Changing a nanobody against a DUF2922 protein

The target is a DUF2922 domain-containing protein from Lactobacillales, possibly a single domain of it: MKLTNNQIFAVNGVLSELVNEKLTGSFKFKLFKTKAELERAIEIVQKALEGVVDEEEVTEIAEQTQDLNIELLTEAELEPLPLSMAQLVLLQAIIKEGDK

The starting nanobody, numbered sequentially along its chain: QVQLVESGGGSVQAGGSLRLSCAASGNIDIIIIMGWFRQGPGKEREGVASIITFGGKTYYTDSVKGRFTISQDNAKNTIYLQMNSLKPEDTAMYFCAGSHVFGLFRLRSSTPAYWGRGTQVTVSS

Folding the sequences together gives this model.
């Protein structure tokens, strides 16, 4: 799937907050794999920003996309979690919803 | 899970200088942008300056360019705001912010962020 670099950082931030929750079953393993893909993508952005001196280049890089091999999260998997609405909005890019 | 603690506020006469510090702790690896906001008496909260934690790029609101400098410690857990040529109009509660969203770099106030409790800066004429 394609995510913007801004989305990659936003999703990674929310998932890092969830790592301290006691998760059970296959969902914990799914989040571990998802975090690994996001961290790989984050390293690419960090390297791309090395030596950047122009503020507009930062914005351009943040809007560029990367391909990630991640499995979408389901509403059923998320329902038992104590997520805020703000966290759900940030996760929305990787949530599987009906035919959306 | 991210805590931000400001320090260095106080009172100073116009033309003077102050240096604010913001120490970050907790799950700070996710923080890509840090910055300073301020809220003066009877005013809306406004952005002041921001810095990208990796690479050190900075952004400033126009009213502080040339007077204020944002910087970070090489340890990357602390940012500073050096405030020179202070004016009574700079009187405000100064808040540290940190975000995992790039929107904070341009000081967009709607950007999801972690906030400190603030430190008061008072500039007397």
């Amino acid at each position: 799937m394609k995510l913007t670099n801004n989305q990659i950082f936003a999703v990674n931030g929310v998932l890092s907050e969830l790592v301290n929750e006691k998760l059970t079953g296959s969902f914990k393993f799914k989040l571990f794999k998802t975090k690994a893909e996001l961290e790989r993508a984050i390293e690419i952005v960090q390297k791309a920003l090395e030596g950047v001196v122009d503020e507009e280049e930062v914005t351009e890089i943040a809007e560029q996309t990367q391909d990630l091999n991640i499995e979408l999260l389901t509403e059923a998997e998320l329902e038992p979690l104590p997520l805020s609405m703000a966290q759900l909005v940030l996760l929305q890019a990787i949530i599987k919803e009906g035919d959306k | 899970q991210v805590q931000l603690v400001e320090s260095g506020g106080g009172s100073v006469q116009a033309g003077g200088s102050l240096r604010l510090s913001c120490a970050a702790s907790g799950n700070i690896d996710i923080i890509i942008i840090m910055g300073w906001f301020r809220q003066g008496p009877g005013k809306e909260r406004e952005g002041v300056a921001s810095i990208i934690t990796f690479g050190g790029k900075t952004y400033y609101t126009d009213s502080v360019k040339g007077r204020f400098t944002i910087s970070q410690d090489n340890a990357k857990n602390t940012i500073y705001l050096q405030m020179n040529s202070l004016k009574p109009e700079d009187t405000a509660m100064y808040f540290c912010a940190g975000s995992h969203v790039f929107g904070l770099f341009r000081l967009r106030s709607s950007t999801p962020a972690y906030w400190g409790r603030g430190t008061q800066v008072t500039v007397s004429s």

All structures and changes in binding here are computed, not measured.

1. What is the predicted consequence of I32Q for target engagement? Probably weaker engagement. The binder's Ile32, in CDR1, rests against the target's Phe9, and with glutamine the model cannot place the binder reliably. A polar amide may be a poorer partner for that ring. The starting design remains the current lead.

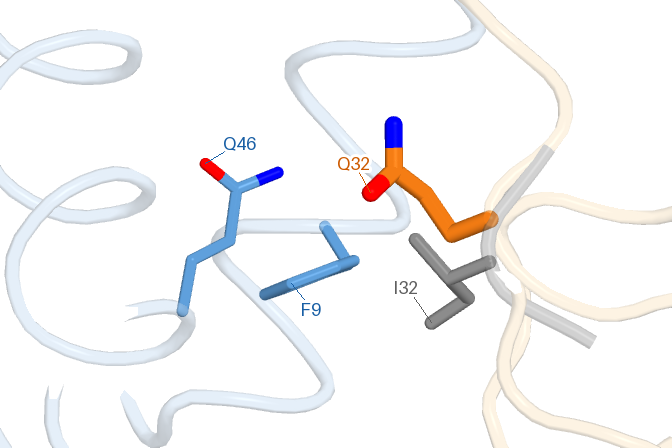
I32Q near the target's Phe9 and Gln46, with the old side chain gray, the new one orange and target residues blue. Only one of the repeated predictions is pictured each time, with dashes for its possible hydrogen bonds; some don't hold up in repeat predictions, and the text doesn't count them.

2. Is H100F+V101T predicted to strengthen or weaken binding? To strengthen it greatly, so this design becomes the current lead. In CDR3, His100 touches the target's Ala10 and Gly13, while Phe100 also reaches Val14, Glu17 and Leu90. Thr101 keeps valine's contact with Ala10. A greasier ring covering a largely nonpolar patch is a plausible explanation, though the two changes share the credit.

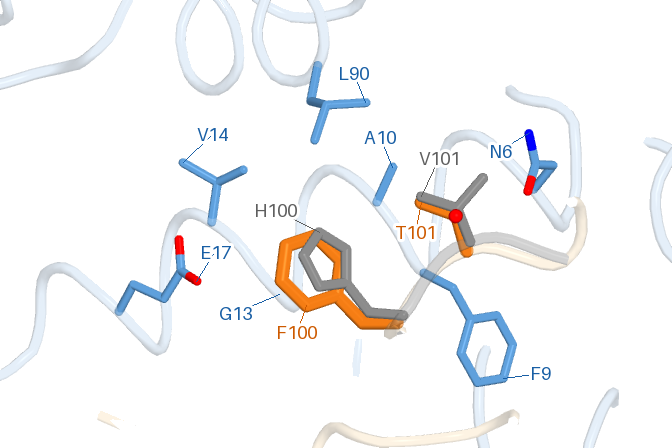
H100F+V101T with the target's Ala10, Gly13, Val14, Glu17 and Leu90.

3. How does F105V+P112I change binding? It is expected to erode it severely. In the current lead, CDR3's Phe105 lies against the target's Glu55 and Val58, and Pro112 against Leu90. The new design has no dependable placement, so lost ring surface and altered loop shape are only possible explanations.

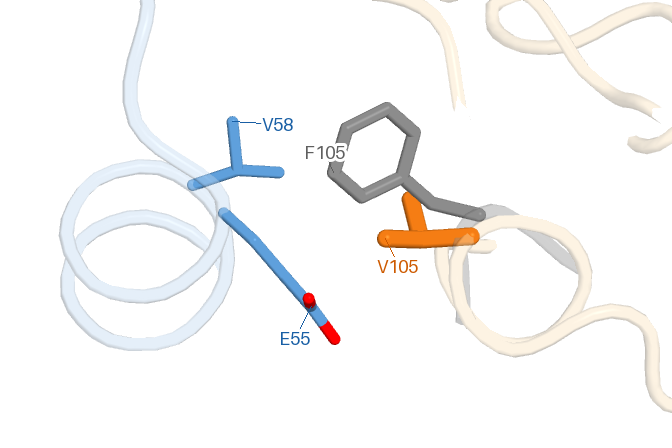
F105V beside the target's Glu55 and Val58.

4. Is F100Y+T101A good or bad for binding? Bad, by prediction. Tyr100 meets the same target residues as phenylalanine, but Ala101 gives up Ala10 and only grazes Asn6. The cost could come from a hydroxyl in nonpolar surroundings, from the shorter side chain at 101, or both.

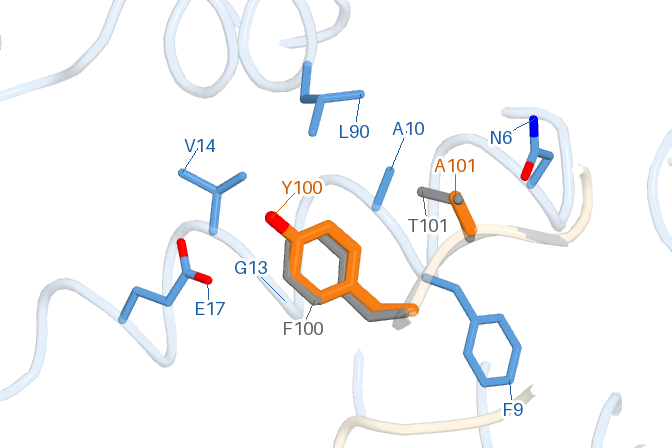
F100Y+T101A with the target's Asn6, Ala10, Gly13, Val14, Glu17 and Leu90.

5. Is Y59R+T101D worse at binding than the current lead? Yes, it is predicted to be much worse. In CDR2, Arg59 adds a salt bridge to the contact that tyrosine makes with the target's Glu55. Asp101 touches the target's Asn6 as well as Ala10, while the binder's Phe100 loses Glu17. Putting a charge against Ala10 may cost more than the salt bridge returns.

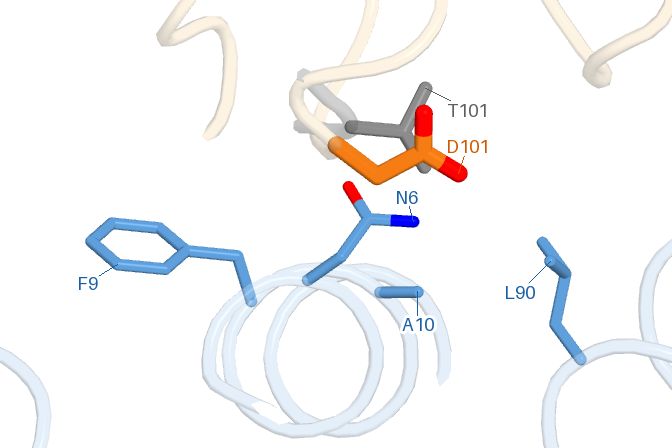
T101D near the target's Asn6 and Ala10.

6. What should I30E+Y59N do to target engagement? Probably weaken it. Glu30, in CDR1, keeps isoleucine's contact with the target's Gly13 and adds hydrogen bonds to Asn12 and Ser16. Asn59 hydrogen-bonds to Glu55 where tyrosine lay against it. Such bonds compete with water, so they may not make up for the nonpolar surface removed.

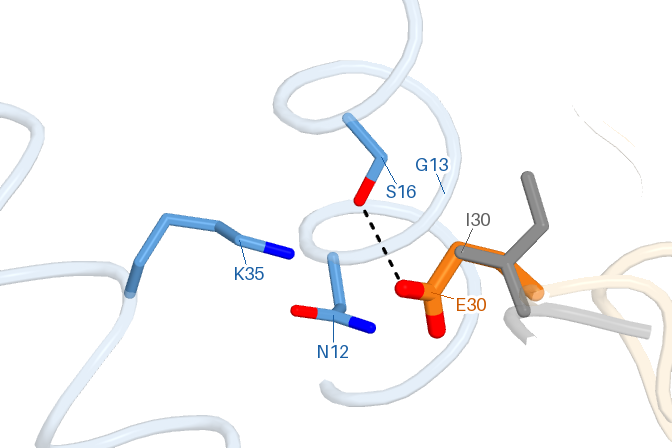
I30E with the target's Asn12, Gly13 and Ser16.

7. Is Y59D+G103S predicted to strengthen or weaken binding? To weaken it. Asp59 still touches the target's Glu55, but now brings negative charges together, a likely penalty. In CDR3, Ser103 only brushes the target's Asn6, as glycine does, though any effect on the loop cannot be separated out.

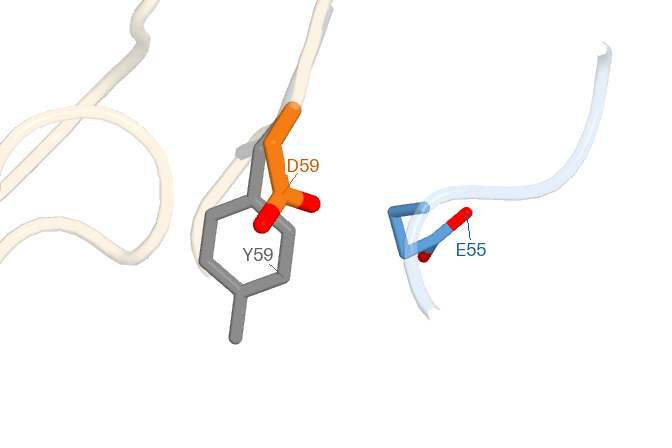
Y59D beside the target's Glu55.

8. How does Y59W+T101F change binding? It erodes it sharply in the prediction. Bulkier side chains replace Tyr59, next to the target's Glu55, and Thr101, next to Ala10. Crowding is conceivable, but the modelled complex is too uncertain to show it.

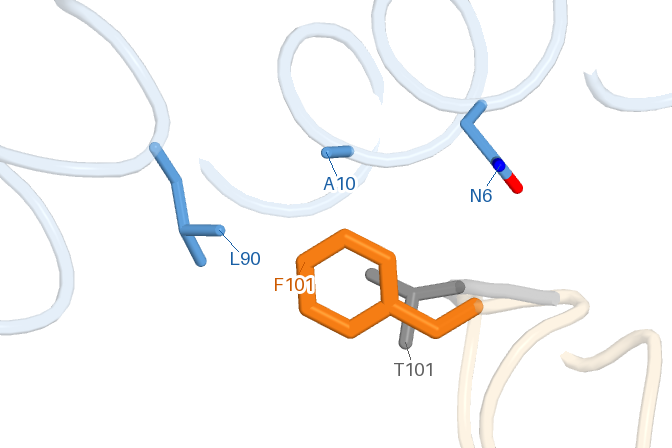
T101F near the target's Asn6, Ala10 and Leu90.

9. Is G103F+Y114I good or bad for binding? Very bad, as computed. Phe103 makes fuller contact with the target's Asn6 than glycine does, but Ile114 loses the hydrogen bond from CDR3's Tyr114 to the target's Glu17 and finds no lasting replacement. That loss may matter, as may the flexibility given up with glycine.

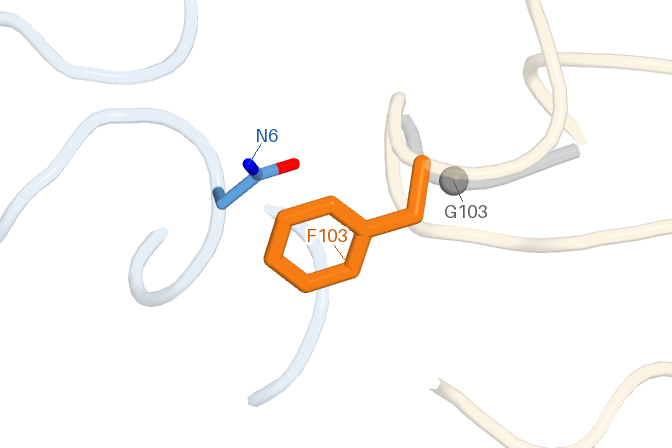
G103F beside the target's Asn6.

10. Is F100W worse at binding than the current lead? Yes, far worse by prediction. Trp100 keeps the target's Ala10 and Leu90 but loses Gly13, Val14 and Glu17. The larger ring covers less of the patch, which suggests it cannot settle against the helix as phenylalanine does.

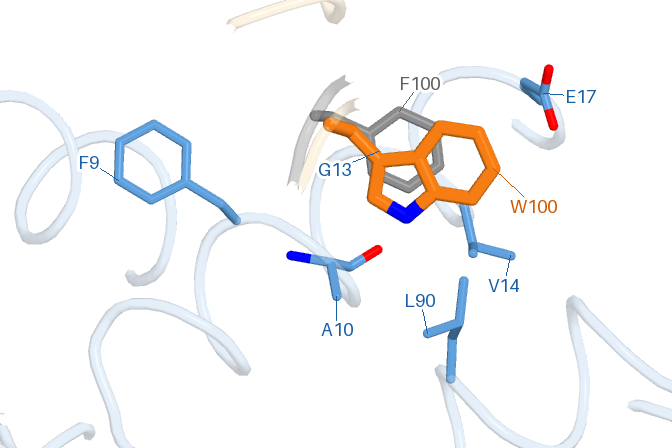
F100W with the target's Ala10, Gly13, Val14, Glu17 and Leu90.

11. What is the predicted consequence of I32T+F102L for engagement? Probably much weaker engagement. In CDR3, Phe102 sits among the target's Asn6, Phe9, Leu49 and Ala62, and its backbone hydrogen-bonds to Asn6. Leucine keeps that bond and most of these neighbors, but no longer presses against Asn6. Thr32 still meets Phe9. Both side chains are smaller and may fill the space around Phe9 less well.

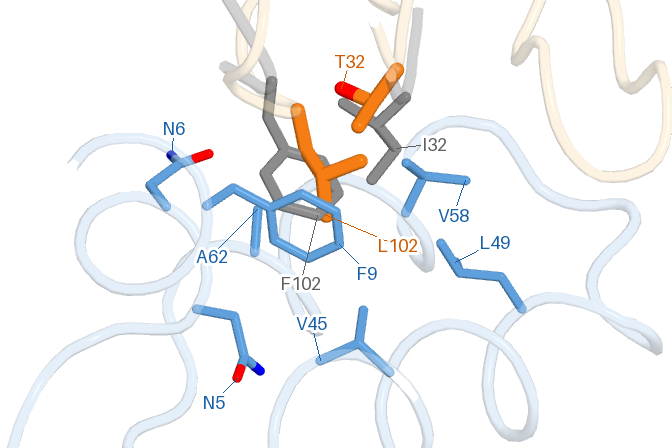
I32T+F102L with the target's Asn6, Phe9, Leu49 and Ala62.

12. Is F105P predicted to strengthen or weaken binding? To weaken it greatly. The change removes the ring that covers the target's Glu55 and Val58, and no convincing bound arrangement emerges. Proline also restricts the backbone, but the earlier design with valine here fits the idea that the ring itself matters.

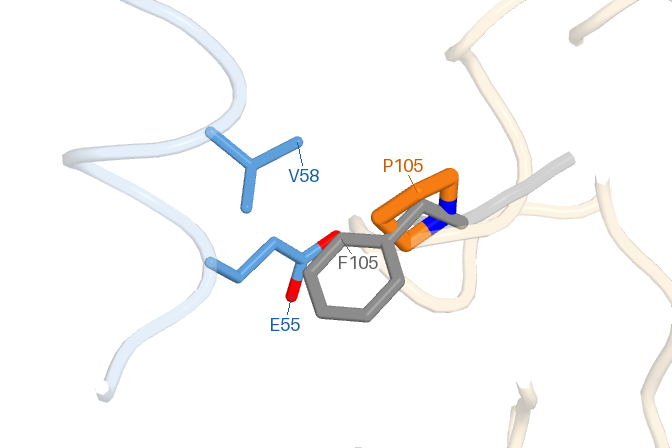
F105P near the target's Glu55 and Val58.

13. How does Y59R+F102T change binding? It is expected to erode it heavily. The binder loses tyrosine beside the target's Glu55 and phenylalanine beside Phe9 and Leu49, and its position becomes uncertain. Small, polar threonine seems ill suited to that hydrophobic site, though arginine may contribute too.

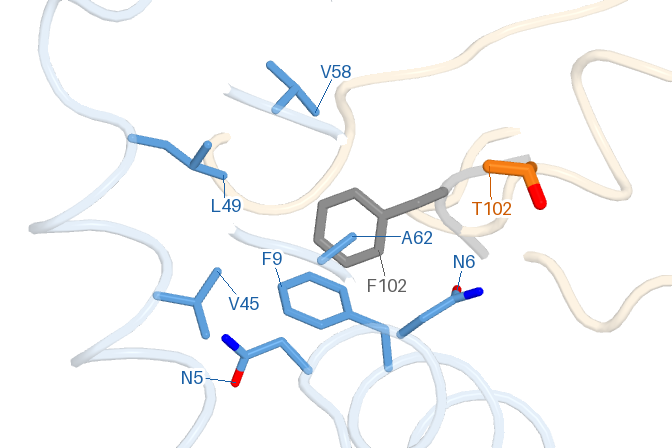
F102T among the target's Asn6, Phe9, Leu49 and Ala62.

14. Is G55L good or bad for binding? Bad, according to the model. CDR2's Gly55 only skims the target's Leu49 and Glu50, and leucine leans on both. However, the binder's Ile52 loses Leu49, and its Lys57 loses Glu55 while gaining Val53. The added bulk may nudge the loop out of its preferred position.

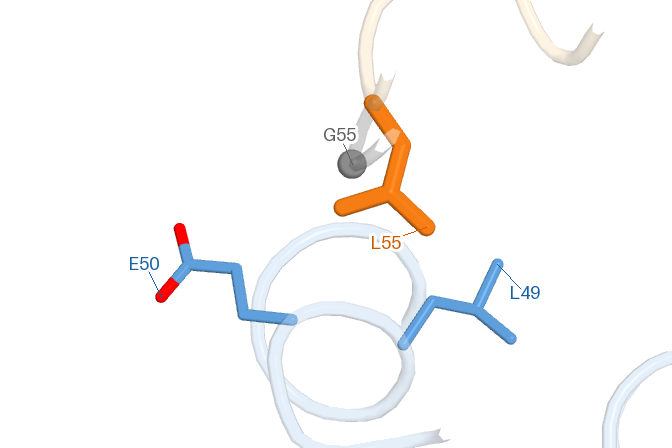
G55L beside the target's Leu49 and Glu50.

15. Is F54V worse at binding than the current lead? No, it is predicted to be better, and it becomes the new lead. CDR2's Phe54 touches the target's Gln46, whereas Val54 touches both Gln46 and Leu49. The binder's Lys57 also gains contact with Val53. A compact hydrophobic side chain may let this loop sit more snugly.

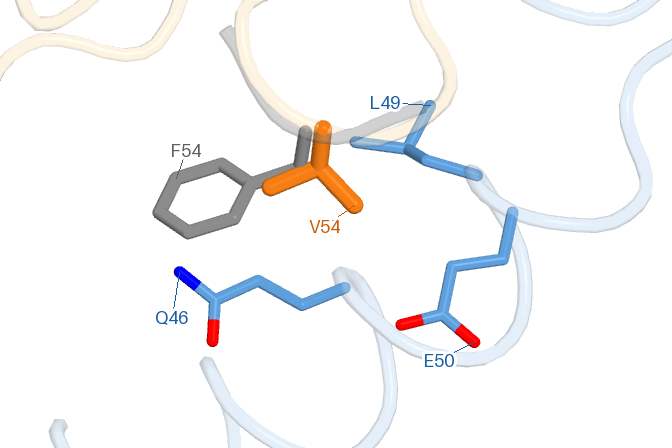
F54V with the target's Gln46, Leu49 and Glu50.

16. What should I32Q+F102V do to target engagement? Probably weaken it a great deal. Gln32 stays against the target's Phe9 and adds a hydrogen bond to Gln46. Val102 retains the backbone bond to Asn6 and still touches Phe9 and Ala62, but no longer nestles against Asn6 or Leu49. The new bond seems unable to offset the lost hydrophobic contact.

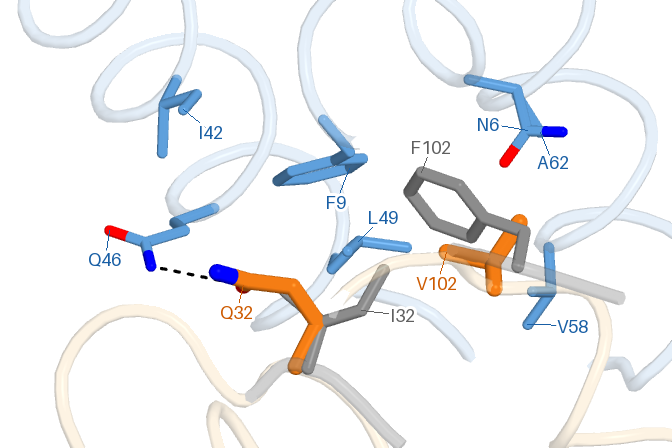
I32Q+F102V with the target's Asn6, Phe9, Gln46, Leu49 and Ala62.

17. Is I32Q+L104P predicted to strengthen or weaken binding? To weaken it greatly. Gln32 again meets the target's Phe9, and in CDR3 Pro104 touches Glu55, where leucine has no consistent partner. Meanwhile the binder's Ile52 loses Leu49 and its Val54 loses Gln46. Glutamine was already unfavorable alone in the starting design, and proline may add strain by reshaping the loop.

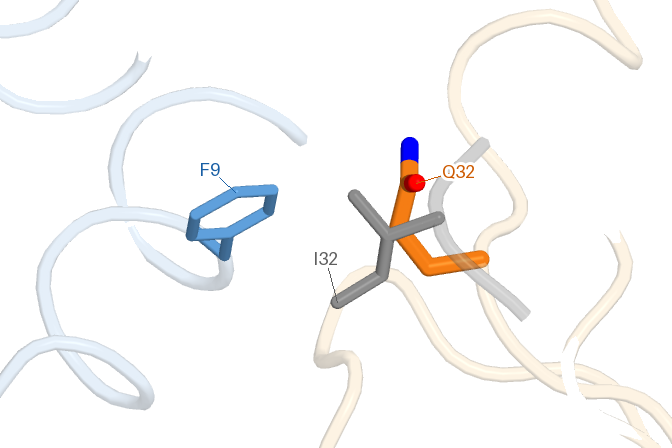
I32Q beside the target's Phe9.

18. How does F102V change binding? It erodes it badly in the prediction, leaving no trustworthy model of the complex. Made alone, this change shows how much the current lead depends on Phe102. Valine is probably too short to span the target's Asn6, Phe9, Leu49 and Ala62, consistent with the designs carrying leucine or threonine here.

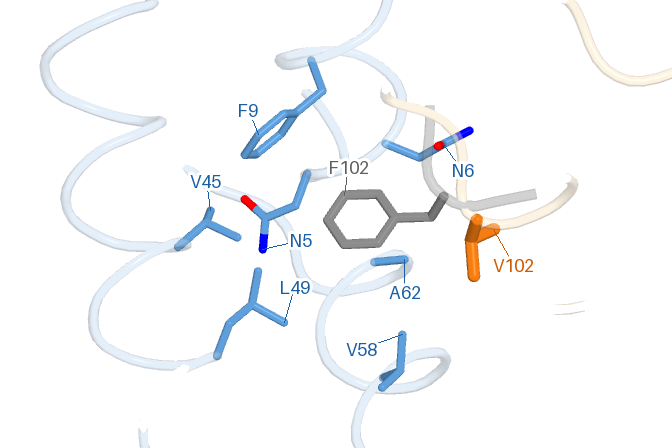
F102V laid onto the earlier design's pose, with the target's Asn6, Phe9, Leu49 and Ala62.

The best design overall carries F54V+H100F+V101T and is predicted to bind far better than the start, with a confidently modelled interface: QVQLVESGGGSVQAGGSLRLSCAASGNIDIIIIMGWFRQGPGKEREGVASIITVGGKTYYTDSVKGRFTISQDNAKNTIYLQMNSLKPEDTAMYFCAGSFTFGLFRLRSSTPAYWGRGTQVTVSS

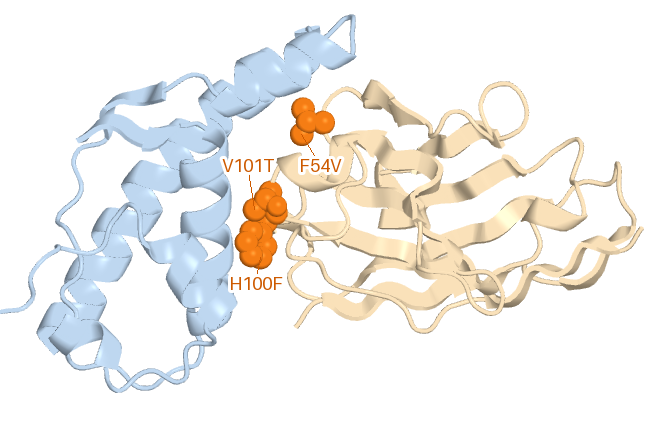
The whole final complex, with the target pale blue, the binder pale orange and the side chains that differ from the start as orange spheres.

Against this target, the predictions favor hydrophobic side chains of the right size, led by the phenylalanines of CDR3. Phe100 covers the target's Ala10, Gly13, Val14, Glu17 and Leu90. Phe102 sits by Phe9, Leu49 and Ala62 with its backbone bonded to Asn6, and Phe105 covers Glu55 and Val58. Between the first two, a small, uncharged threonine at 101 meets Ala10.

Around this core, the predictions favor isoleucine at binder position 32 against the target's Phe9, compact valine at 54 against Gln46 and Leu49, and glycine at 55. The binder's Tyr59 beside Glu55, Pro112 on Leu90 and Tyr114 bonded to Glu17 seem worth keeping, though they were changed only in pairs. The binder's Ile52, on Leu49 and Val58, and Lys57, along the target's loop from Val52 to Asp54, also support the interface but were never varied.

The predictions argue against tryptophan at 100, smaller side chains at 102 or 105, glutamine at 32 and bulk at 55, and more tentatively against a negative charge beside the target's Glu55. No design that traded nonpolar surface for a new side-chain hydrogen bond or salt bridge came out ahead.